The target, a bacterial Sel1 repeat family protein: MILADYIAGEEANQRGDRQTAFQEFYAAAQKGDGRAYGKLGSMYLYGLGTKKDYHQAYIWFHMGYLTGERESERFRDAASSMMNRKEYLKAVDAAEIQRVKLNLGTEPPQQMPPKPNR
The starting binder, a 93-residue minibinder: NLLTPEEIEAAKKRLVEVLEQIIADMKRRGLPSKKLVEEAERVLKSAKPSDTKKVNEAANLLSEVAVRDNVSGEKFNDLMIERFRLQNLLEAQ

Modelled complex:
């Protein structure tokens, strides 16, 4: 169940069980639960519950970007800055494969109004 | 890019400043994981900027809070990205 995986991930997160949280968010993301994309990207970026992996962080932040998470675009670009050109091109190719697998569009959905500065 | 010793020292000091700003931002939010924020603050206060191990420990605790408590926001994200870039710049030295 898509909802069950994400909720289980959040519960594991609250307990500090990073490995279980990663596994549950990974499962949710693979099943198309968009709430998990940016979270999974962050876990790869910082090495929480998994080994740090800028290639995977790029992929999942890109999925988050395509679902309308503006923050994911910035973190995707930060991850890309850690990769040389060959690594970056591989990540772009892998992200396209993941996008197709998840049946996502090639652009984010309709733009939301900008948030007020805080 | 290789930095001069002076630039490396400045980057380490800036990293501590950025982590302090992240801590201040998180404290204003009343987060469920506030004890981890307090621990990160204690670790950071116990360290000189040159104590890479302790500075990284504090940064890791703050990353855990961010993921656990879904911390976001434009200013917070700016700080996290700057922290990320500084850590990686210093690791490349």
């Amino acid at each position: 169940m898509i909802l069950a995986d994400y909720i289980a991930g959040e519960e594991a997160n609250q307990r500090g069980d990073r490995q279980t949280a990663f596994q549950e968010f990974y499962a949710a993301a693979q099943k198309g639960d968009g709430r998990a994309y940016g979270k999974l990207g962050s876990m790869y970026l910082y090495g929480l519950g998994t080994k740090k992996d800028y290639h995977q962080a790029y992929i999942w932040f890109h999925m988050g970007y395509l679902t309308g998470e503006r923050e994911s675009e910035r973190f995707r670009d930060a991850a890309s800055s850690m990769m040389n050109r060959k690594e970056y091109l591989k990540a772009v190719d892998a992200a396209e494969i993941q996008r197709v697998k998840l049946n996502l569009g090639t652009e984010p959905p309709q733009q939301m109004p900008p948030k007020p500065n805080r | 890019n290789l930095l001069t010793p002076e630039e490396i020292e400045a980057a380490k000091k800036r990293l501590v400043e950025v982590l302090e700003q992240i801590i201040a931002d998180m404290k204003r939010r009343g987060l469920p994981s506030k004890k981890l924020v307090e621990e990160a603050e204690r670790v950071l206060k116990s360290a000189k900027p040159s104590d890479t191990k302790k500075v990284n420990e504090a940064a890791n605790l703050l990353s855990e809070v961010a993921v656990r408590d879904n911390v976001s926001g434009e200013k917070f994200n700016d700080l996290m990205i700057e922290r990320f870039r500084l850590q990686n710049l210093l690791e490349a030295q």

Where does the binder sit? It covers a patch of target helices and loops. Leu45, Tyr46, Leu48, Phe75, Ala78 and Met82 give the patch its greasy surface, while Arg18, Lys39, Lys52 and Arg74 bring positive charge. The binder meets it mostly with its third and fourth helices and the loop between them. All structures and outcomes here are computed; nothing has been measured.

What happens when helix 3 takes Ser63Tyr and helix 4 takes Asn88His? In the starting design, the first baseline, binder Ser63 packs against target Tyr46, while binder Asn88 hydrogen-bonds to Tyr54 and packs against Met82. The variant scores far below the baseline, and the model no longer places the binder with confidence. Tyrosine's much greater bulk may not suit the position facing Tyr46, but the pair doesn't show which mutation matters. The baseline stands.

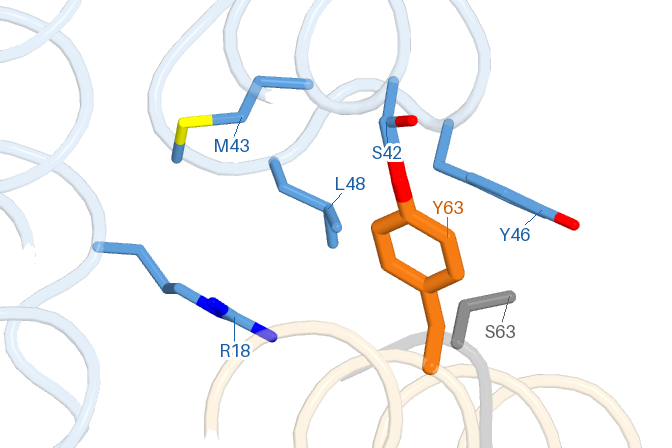
Ser63Tyr in close-up, with the old side chain gray, the new one orange and target residues, including Arg18, Tyr46 and Leu48, blue. Dashes in these pictures mark polar contacts in a single prediction; the text counts only contacts that most of the models share.

Can helix 4 carry Asp78Lys together with Phe84Ser? Binder Asp78 forms a salt bridge with target Arg74, and binder Phe84 packs against Leu45. This double mutation is predicted to destabilize the complex severely, leaving no dependable placement. Lysine would set positive charge against Arg74, a likely handicap, though the smaller serine could contribute too. The baseline is unchanged.

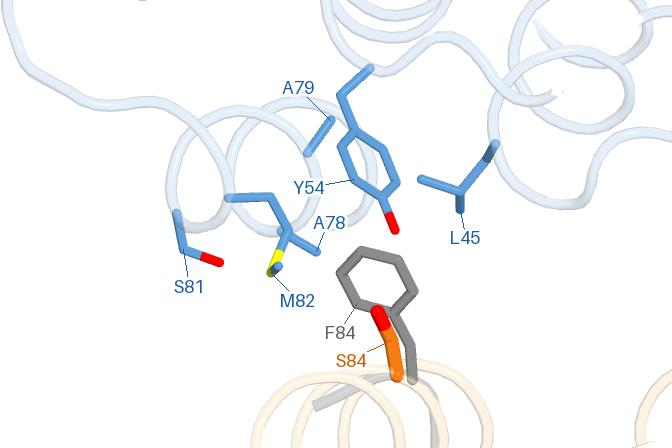
Phe84Ser laid onto the earlier design's pose, near target Leu45, Tyr54 and Met82.

What do Arg68Gln in helix 3 and Glu74Phe and Phe84Lys in helix 4 do together? Binder Arg68 lightly touches target Asn13, Gln14 and Gly16; binder Glu74 grazes Arg74; Phe84 packs against Leu45. The variant underperforms the baseline by a wide margin in silico, again without a trustworthy pose. One plausible factor is the charged lysine replacing a greasy side chain beside Leu45. The baseline stays put.

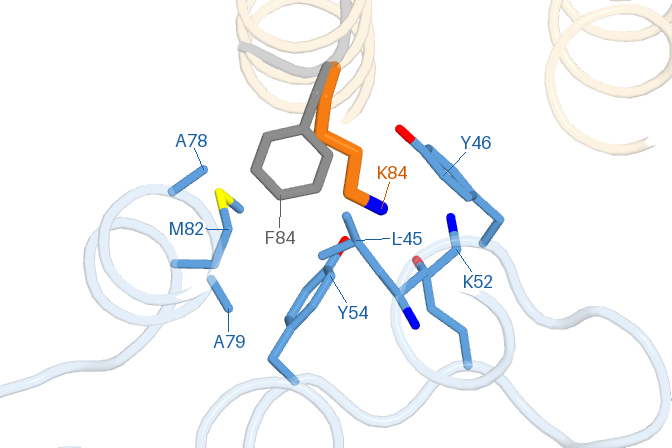
Phe84Lys laid onto the earlier design's pose, near target Leu45, Tyr46 and Lys52.

How does helix 4 respond to Met80Ala, Phe84Ser and Asn88His? Binder Met80 packs against target Tyr46 and Phe75, Phe84 against Leu45, and Asn88 against Met82 while hydrogen-bonding to Tyr54. Far below the baseline is where this variant scores, and its pose is uncertain. Alanine and serine both offer less surface than the residues they replace, which may weaken the greasy contact. The baseline remains.

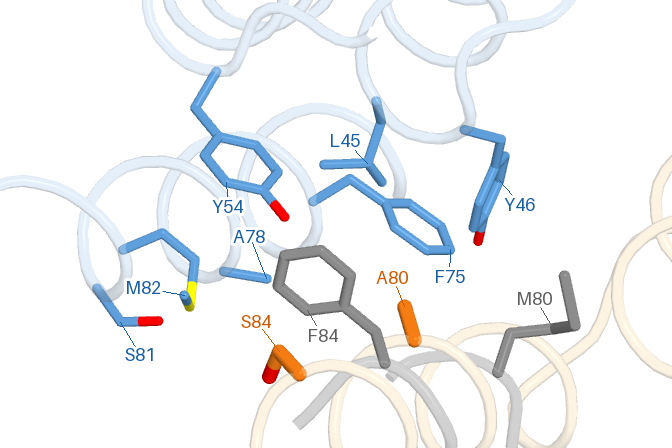
Met80Ala and Phe84Ser laid onto the earlier design's pose, near target Leu45, Tyr46, Phe75 and Met82.

Do Ser72Gln, in the loop between helices 3 and 4, and Glu91Arg, late in helix 4, change anything? Neither original binder residue holds a steady contact with the target. The variant scores level with the baseline, and neither replacement gains a steady contact. With no established interaction to lose or gain, a flat result is unsurprising. The mutations are not carried forward.

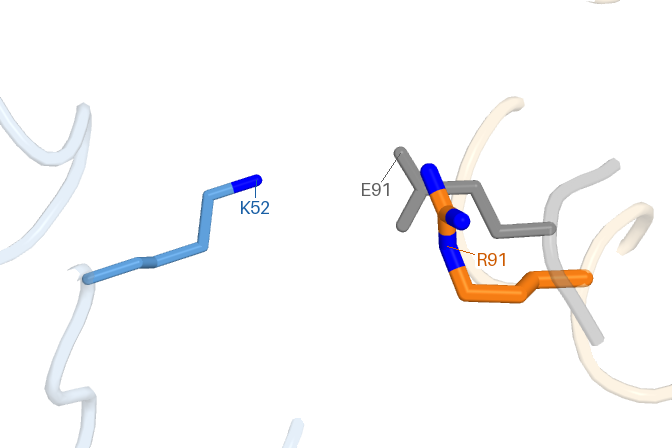
Glu91Arg in close-up, with target Lys52.

What of Arg85Lys and Asn88His in helix 4? Binder Arg85 has no steady target contact, while Asn88 hydrogen-bonds to target Tyr54 and packs against Met82. This variant outperforms the baseline in silico and becomes the new baseline. Lys85 lightly touches Ser81 and Met82, and His88 keeps the Met82 contact but not the hydrogen bond. Elsewhere, binder Asn77 now hydrogen-bonds to Glu71, Ile81 packs against Ala78, and Glu91 forms a salt bridge with Lys52. These gains may outweigh the lost bond, though neither mutation can claim the credit alone.

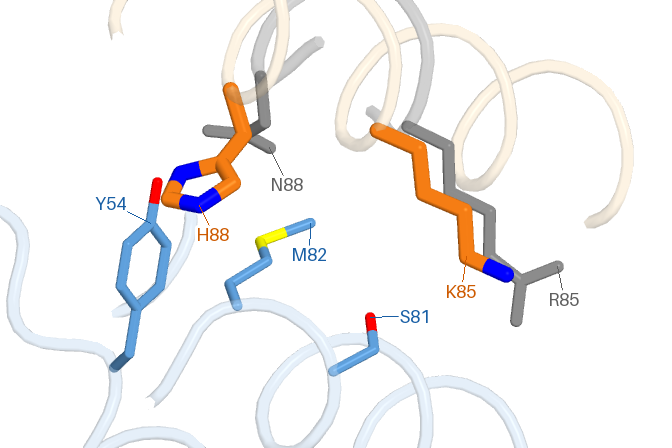
Arg85Lys and Asn88His in close-up, with target Tyr54, Ser81 and Met82.

Would Glu64Leu in helix 3 and His88Trp in helix 4 suit the site? In the baseline, binder Glu64 packs against target Arg18 and forms a salt bridge with it; His88 packs against Met82. The pair is predicted to destabilize the complex strongly. Leu64 still packs against Arg18, Trp88 reaches both Tyr54 and Met82, and binder Arg68's side chain gains a hydrogen bond to the backbone of Asn13. Uncharged leucine cannot keep the salt bridge, a probable cost that the added contacts don't repay. The baseline holds.

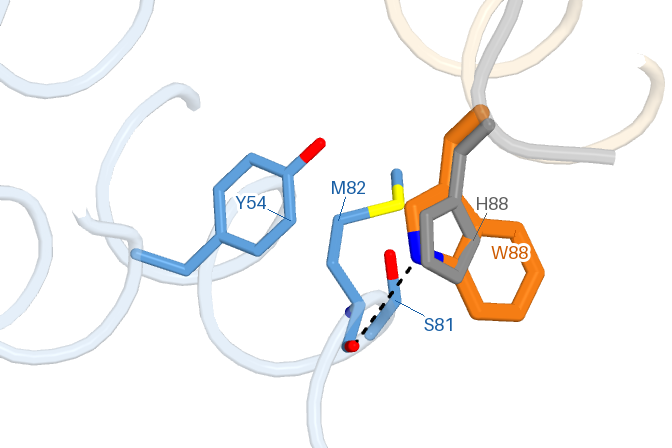
His88Trp in close-up, with target Tyr54, Ser81 and Met82.

What if helix 3 receives Ser63Phe and Glu64Arg side by side? Binder Ser63 packs against target Tyr46, and Glu64 pairs with Arg18 through both packing and a salt bridge. The variant scores far below the baseline and loses its confident placement. Arginine at 64 would replace an attractive charge pairing with a repulsive one, which probably hurts; the role of the large phenylalanine remains unresolved. No change is kept.

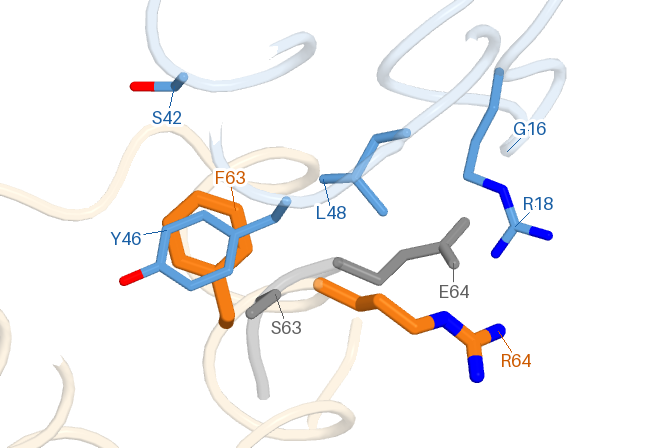
Ser63Phe and Glu64Arg in close-up, with target Arg18, Tyr46 and Leu48 among the residues shown.

Can Ser63Val in helix 3 join Asn77Ile in helix 4? Binder Ser63 packs against target Tyr46, while Asn77 hydrogen-bonds to Glu71 and packs against Glu71 and Phe75. Computed performance falls far below the baseline. Val63 still meets Tyr46, and Ile77 still packs against Glu71 and Phe75, but isoleucine's side chain cannot hydrogen-bond. Binder Met80 also loses Tyr46 and Phe75, and Ile81 loses Ala78. That wider loss of contact may matter more than either local exchange. The baseline survives.

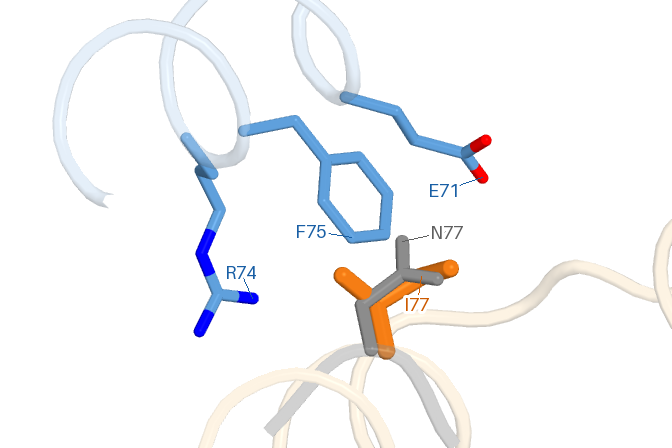
Asn77Ile in close-up, with target Glu71, Arg74 and Phe75.

How do Asp51Glu in a loop, Asn60Gln in helix 3 and Asn77Asp in helix 4 fare together? Binder Asp51 and Asn60 have no steady target contacts; Asn77 hydrogen-bonds to target Glu71 and packs against Glu71 and Phe75. The variant scores above the baseline and takes its place. Glu51 remains without a steady contact, but Gln60's side chain hydrogen-bonds to the backbone of Tyr46. Asp77 keeps only the Phe75 packing. Glutamine's longer polar side chain may help it reach the target, although the three mutations are not separated.

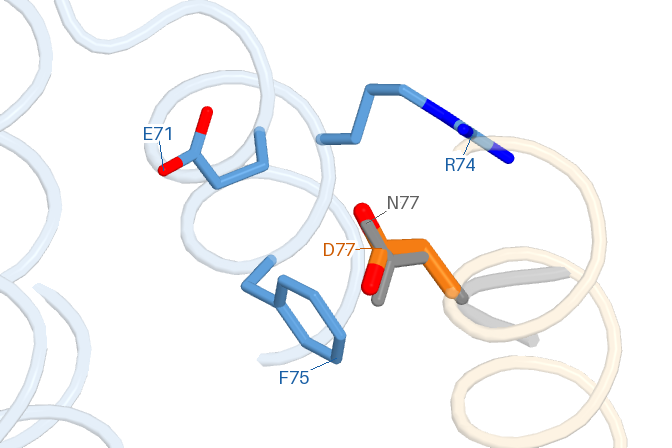
Asn77Asp in close-up, with target Glu71, Arg74 and Phe75.

What follows from Glu64Thr in helix 3 plus Phe84Gln in helix 4? Binder Glu64 forms a salt bridge with target Arg18 and packs against it, while Phe84 now packs against Leu45, Tyr46, Phe75 and Met82. The variant underperforms heavily in silico, and the binder settles into a different pose. There, Thr64 hydrogen-bonds to and packs against target Glu96, whereas Gln84 has no steady contact. Losing a negative charge and a large greasy side chain may loosen the original arrangement. The baseline is retained.

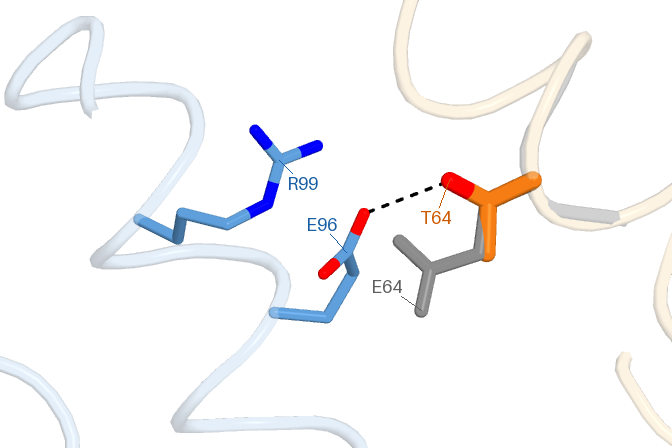
Glu64Thr in the new pose, with the old binder laid onto it and target Glu96 and Arg99 shown.

Does adding Gln60Tyr in helix 3 to Phe84Tyr and His88Asp in helix 4 help? Binder Gln60 hydrogen-bonds to the backbone of target Tyr46; Phe84 packs against Leu45, Tyr46, Phe75 and Met82; His88 packs against Tyr54 and Met82 and hydrogen-bonds to Tyr54. The combination is predicted to destabilize the complex greatly. Yet Tyr60 hydrogen-bonds to Arg18 and packs against it and Leu48. Tyr84 hydrogen-bonds to Leu45's backbone and packs against Leu45, Tyr46, Lys52, Tyr54 and Met82. Asp88 preserves the contacts made by His88. These contacts do not explain the drop, and the baseline stays.

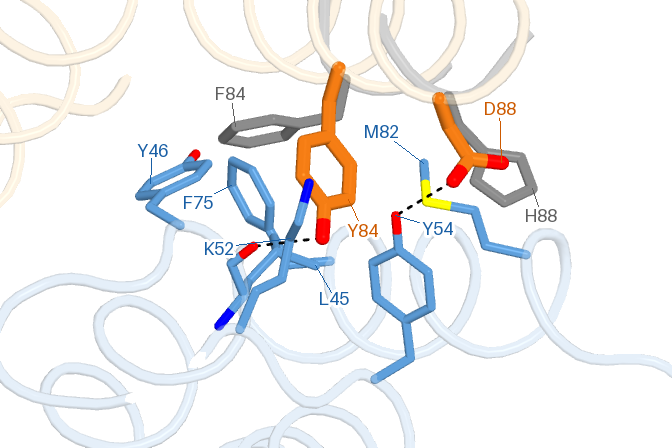
Phe84Tyr and His88Asp in close-up, with target Leu45, Tyr46, Tyr54 and Met82 among the residues shown.

And what do Glu20Gln in helix 1 and Arg83Met and Phe84Ser in helix 4 do? Binder Glu20 and Arg83 make no steady target contact, while Phe84 packs against target Leu45, Tyr46, Phe75 and Met82. The variant is predicted to stabilize the complex by a large margin and becomes the baseline. Met83 packs against Tyr46, Ser84 only brushes Leu45, Tyr46 and Met82, and Lys85 now packs against Ala78 and Met82. Gln20 stays without a steady contact, and Gln60 loses its bond to Tyr46's backbone. Greasy Met83 may compensate for the lost phenylalanine, but the mutations came as a set.

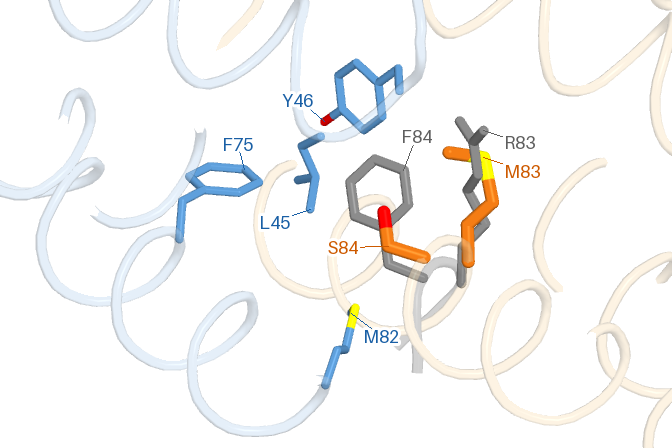
Arg83Met and Phe84Ser in close-up, with target Leu45, Tyr46, Phe75 and Met82.

Can three positions turn greasier or more aromatic at once, through Ser63Leu and Arg68Tyr in helix 3 and His88Leu in helix 4? Binder Ser63 packs against target Tyr46 and Leu48. Arg68 packs against Asn13 and hydrogen-bonds to its backbone. His88 hydrogen-bonds to Tyr54 and to Met82's backbone, and packs against both residues. The variant scores far below the baseline, with no reliable pose. Leucine at 88 cannot make the side-chain hydrogen bonds of histidine, one likely loss among several possible ones. The baseline persists.

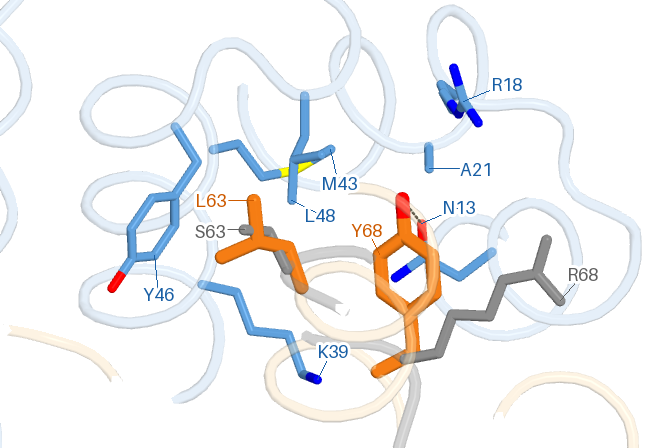
Ser63Leu and Arg68Tyr in close-up, with target Asn13, Arg18, Tyr46 and Leu48 among the residues shown.

What about Ser63Asp in helix 3, Asn70Leu in the following loop and Gln87Glu in helix 4? Binder Ser63 packs against target Tyr46 and Leu48, Asn70 hydrogen-bonds to Lys39, and Gln87 makes slight contact with Lys52. In silico, this variant trails the baseline by a large margin and lacks a confident pose. Charged aspartate probably suits the greasy Tyr46 and Leu48 surface poorly, while leucine cannot replace asparagine's hydrogen bond. The baseline is kept.

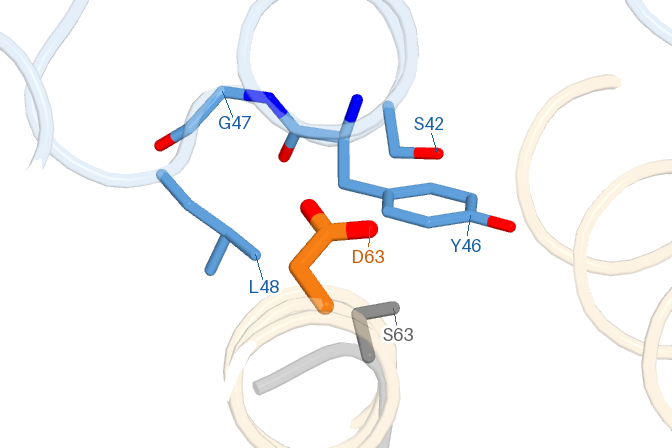
Ser63Asp laid onto the earlier design's pose, near target Ser42, Tyr46, Gly47 and Leu48.

Is Ser84Phe useful in helix 4 when paired with Lys85His? Binder Ser84 barely meets target Leu45, Tyr46 and Met82, while Lys85 packs against Ala78 and Met82. The pair scores far below the baseline. Phe84 does pack against Leu45, Tyr46 and Met82, and binder Val67 gains Met43, but His85 makes only light contact with Ala78, Ser81 and Met82. His88 also loses its hydrogen bond to Met82's backbone. The larger aromatic side chain may disturb its neighbors, though His85 could share the blame. The baseline does not move.

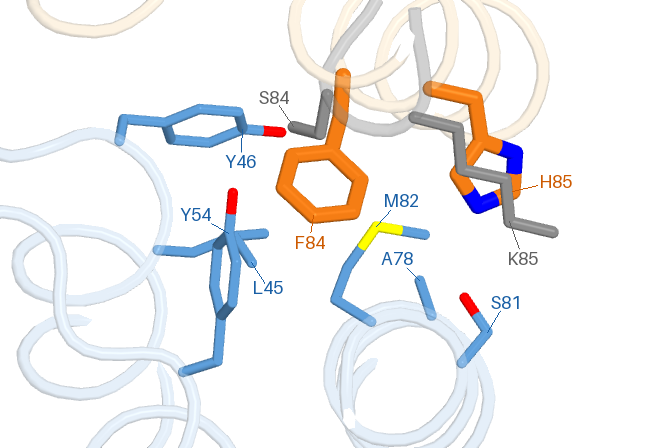
Ser84Phe and Lys85His in close-up, with target Leu45, Tyr46, Ala78 and Met82 among the residues shown.

How much depends on helix 4 residues changed by Glu74Leu and Ile81Ala? Binder Glu74 makes a backbone hydrogen bond to target Arg74, and Ile81 packs against Arg74, Phe75 and Ala78. The double mutation is predicted to destabilize the complex strongly. Leu74 only skims Arg74, and Ala81 retains Phe75 alone. Alanine's smaller side chain likely accounts for some of the lost packing, but the two effects cannot be separated. The baseline remains in place.

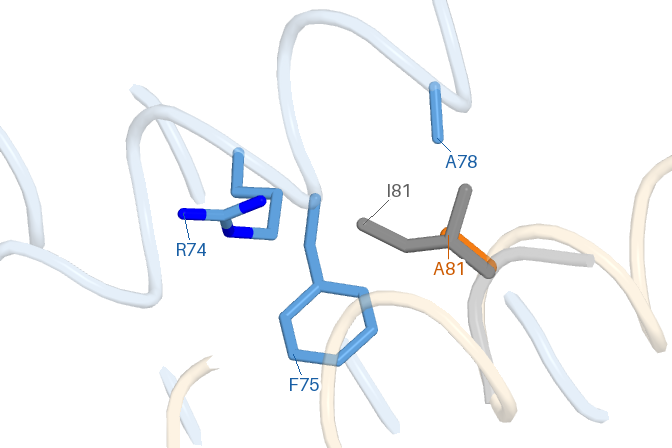
Ile81Ala in close-up, with target Arg74, Phe75 and Ala78.

Which design finishes best? It is the one that brought in Gln20, Met83 and Ser84, on top of Glu51, Gln60, Asp77, Lys85 and His88 from earlier steps. It scores far above the starting design, and its modelled interface is confident: NLLTPEEIEAAKKRLVEVLQQIIADMKRRGLPSKKLVEEAERVLKSAKPSETKKVNEAAQLLSEVAVRDNVSGEKFDDLMIEMSKLQHLLEAQ

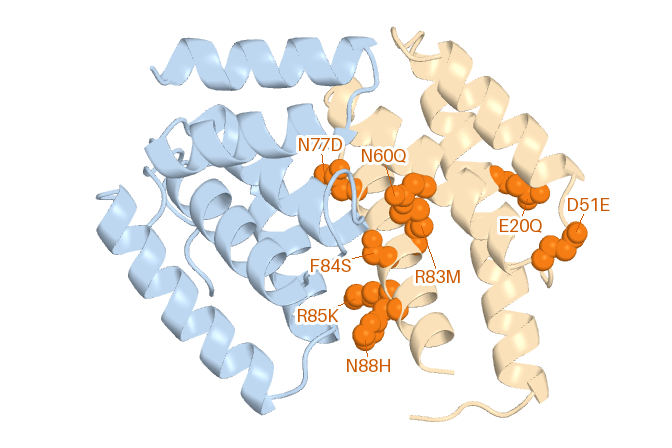
The whole final complex, with the target pale blue, the binder pale orange and side chains that differ from the start shown as orange spheres.

What does this target want from a binder? The predictions favor acids opposite its positive charges: Glu64 with Arg18, Asp77 and Asp78 with Arg74, and Glu91 with Lys52. Every replacement tried at 64 accompanies a large loss, as does lysine at 78. Asn70 supplies a polar partner for Lys39, and Arg68 one for Asn13's backbone. Position 63 favors small serine: tyrosine, phenylalanine, valine, leucine and aspartate all appear in losing variants, though never alone.

Along helix 4, Met80, Ile81 and Met83 supply greasy surface for Tyr46, Phe75 and Ala78; trimming 80 or 81 to alanine coincides with heavy losses. Lys85 packs beside Ala78 and Met82, and His88 combines packing with hydrogen bonds at Tyr54 and Met82. Position 84 depends on context: serine appears in two losing variants before succeeding alongside Met83, and restoring phenylalanine then fails in company with His85. The safest course is to keep the charge pairs, avoid bulk or charge at 63, preserve the greasy helix 4 contacts, and not judge a variant by contacts alone. Because most mutations were tested in groups, these remain predicted preferences, not proven rules.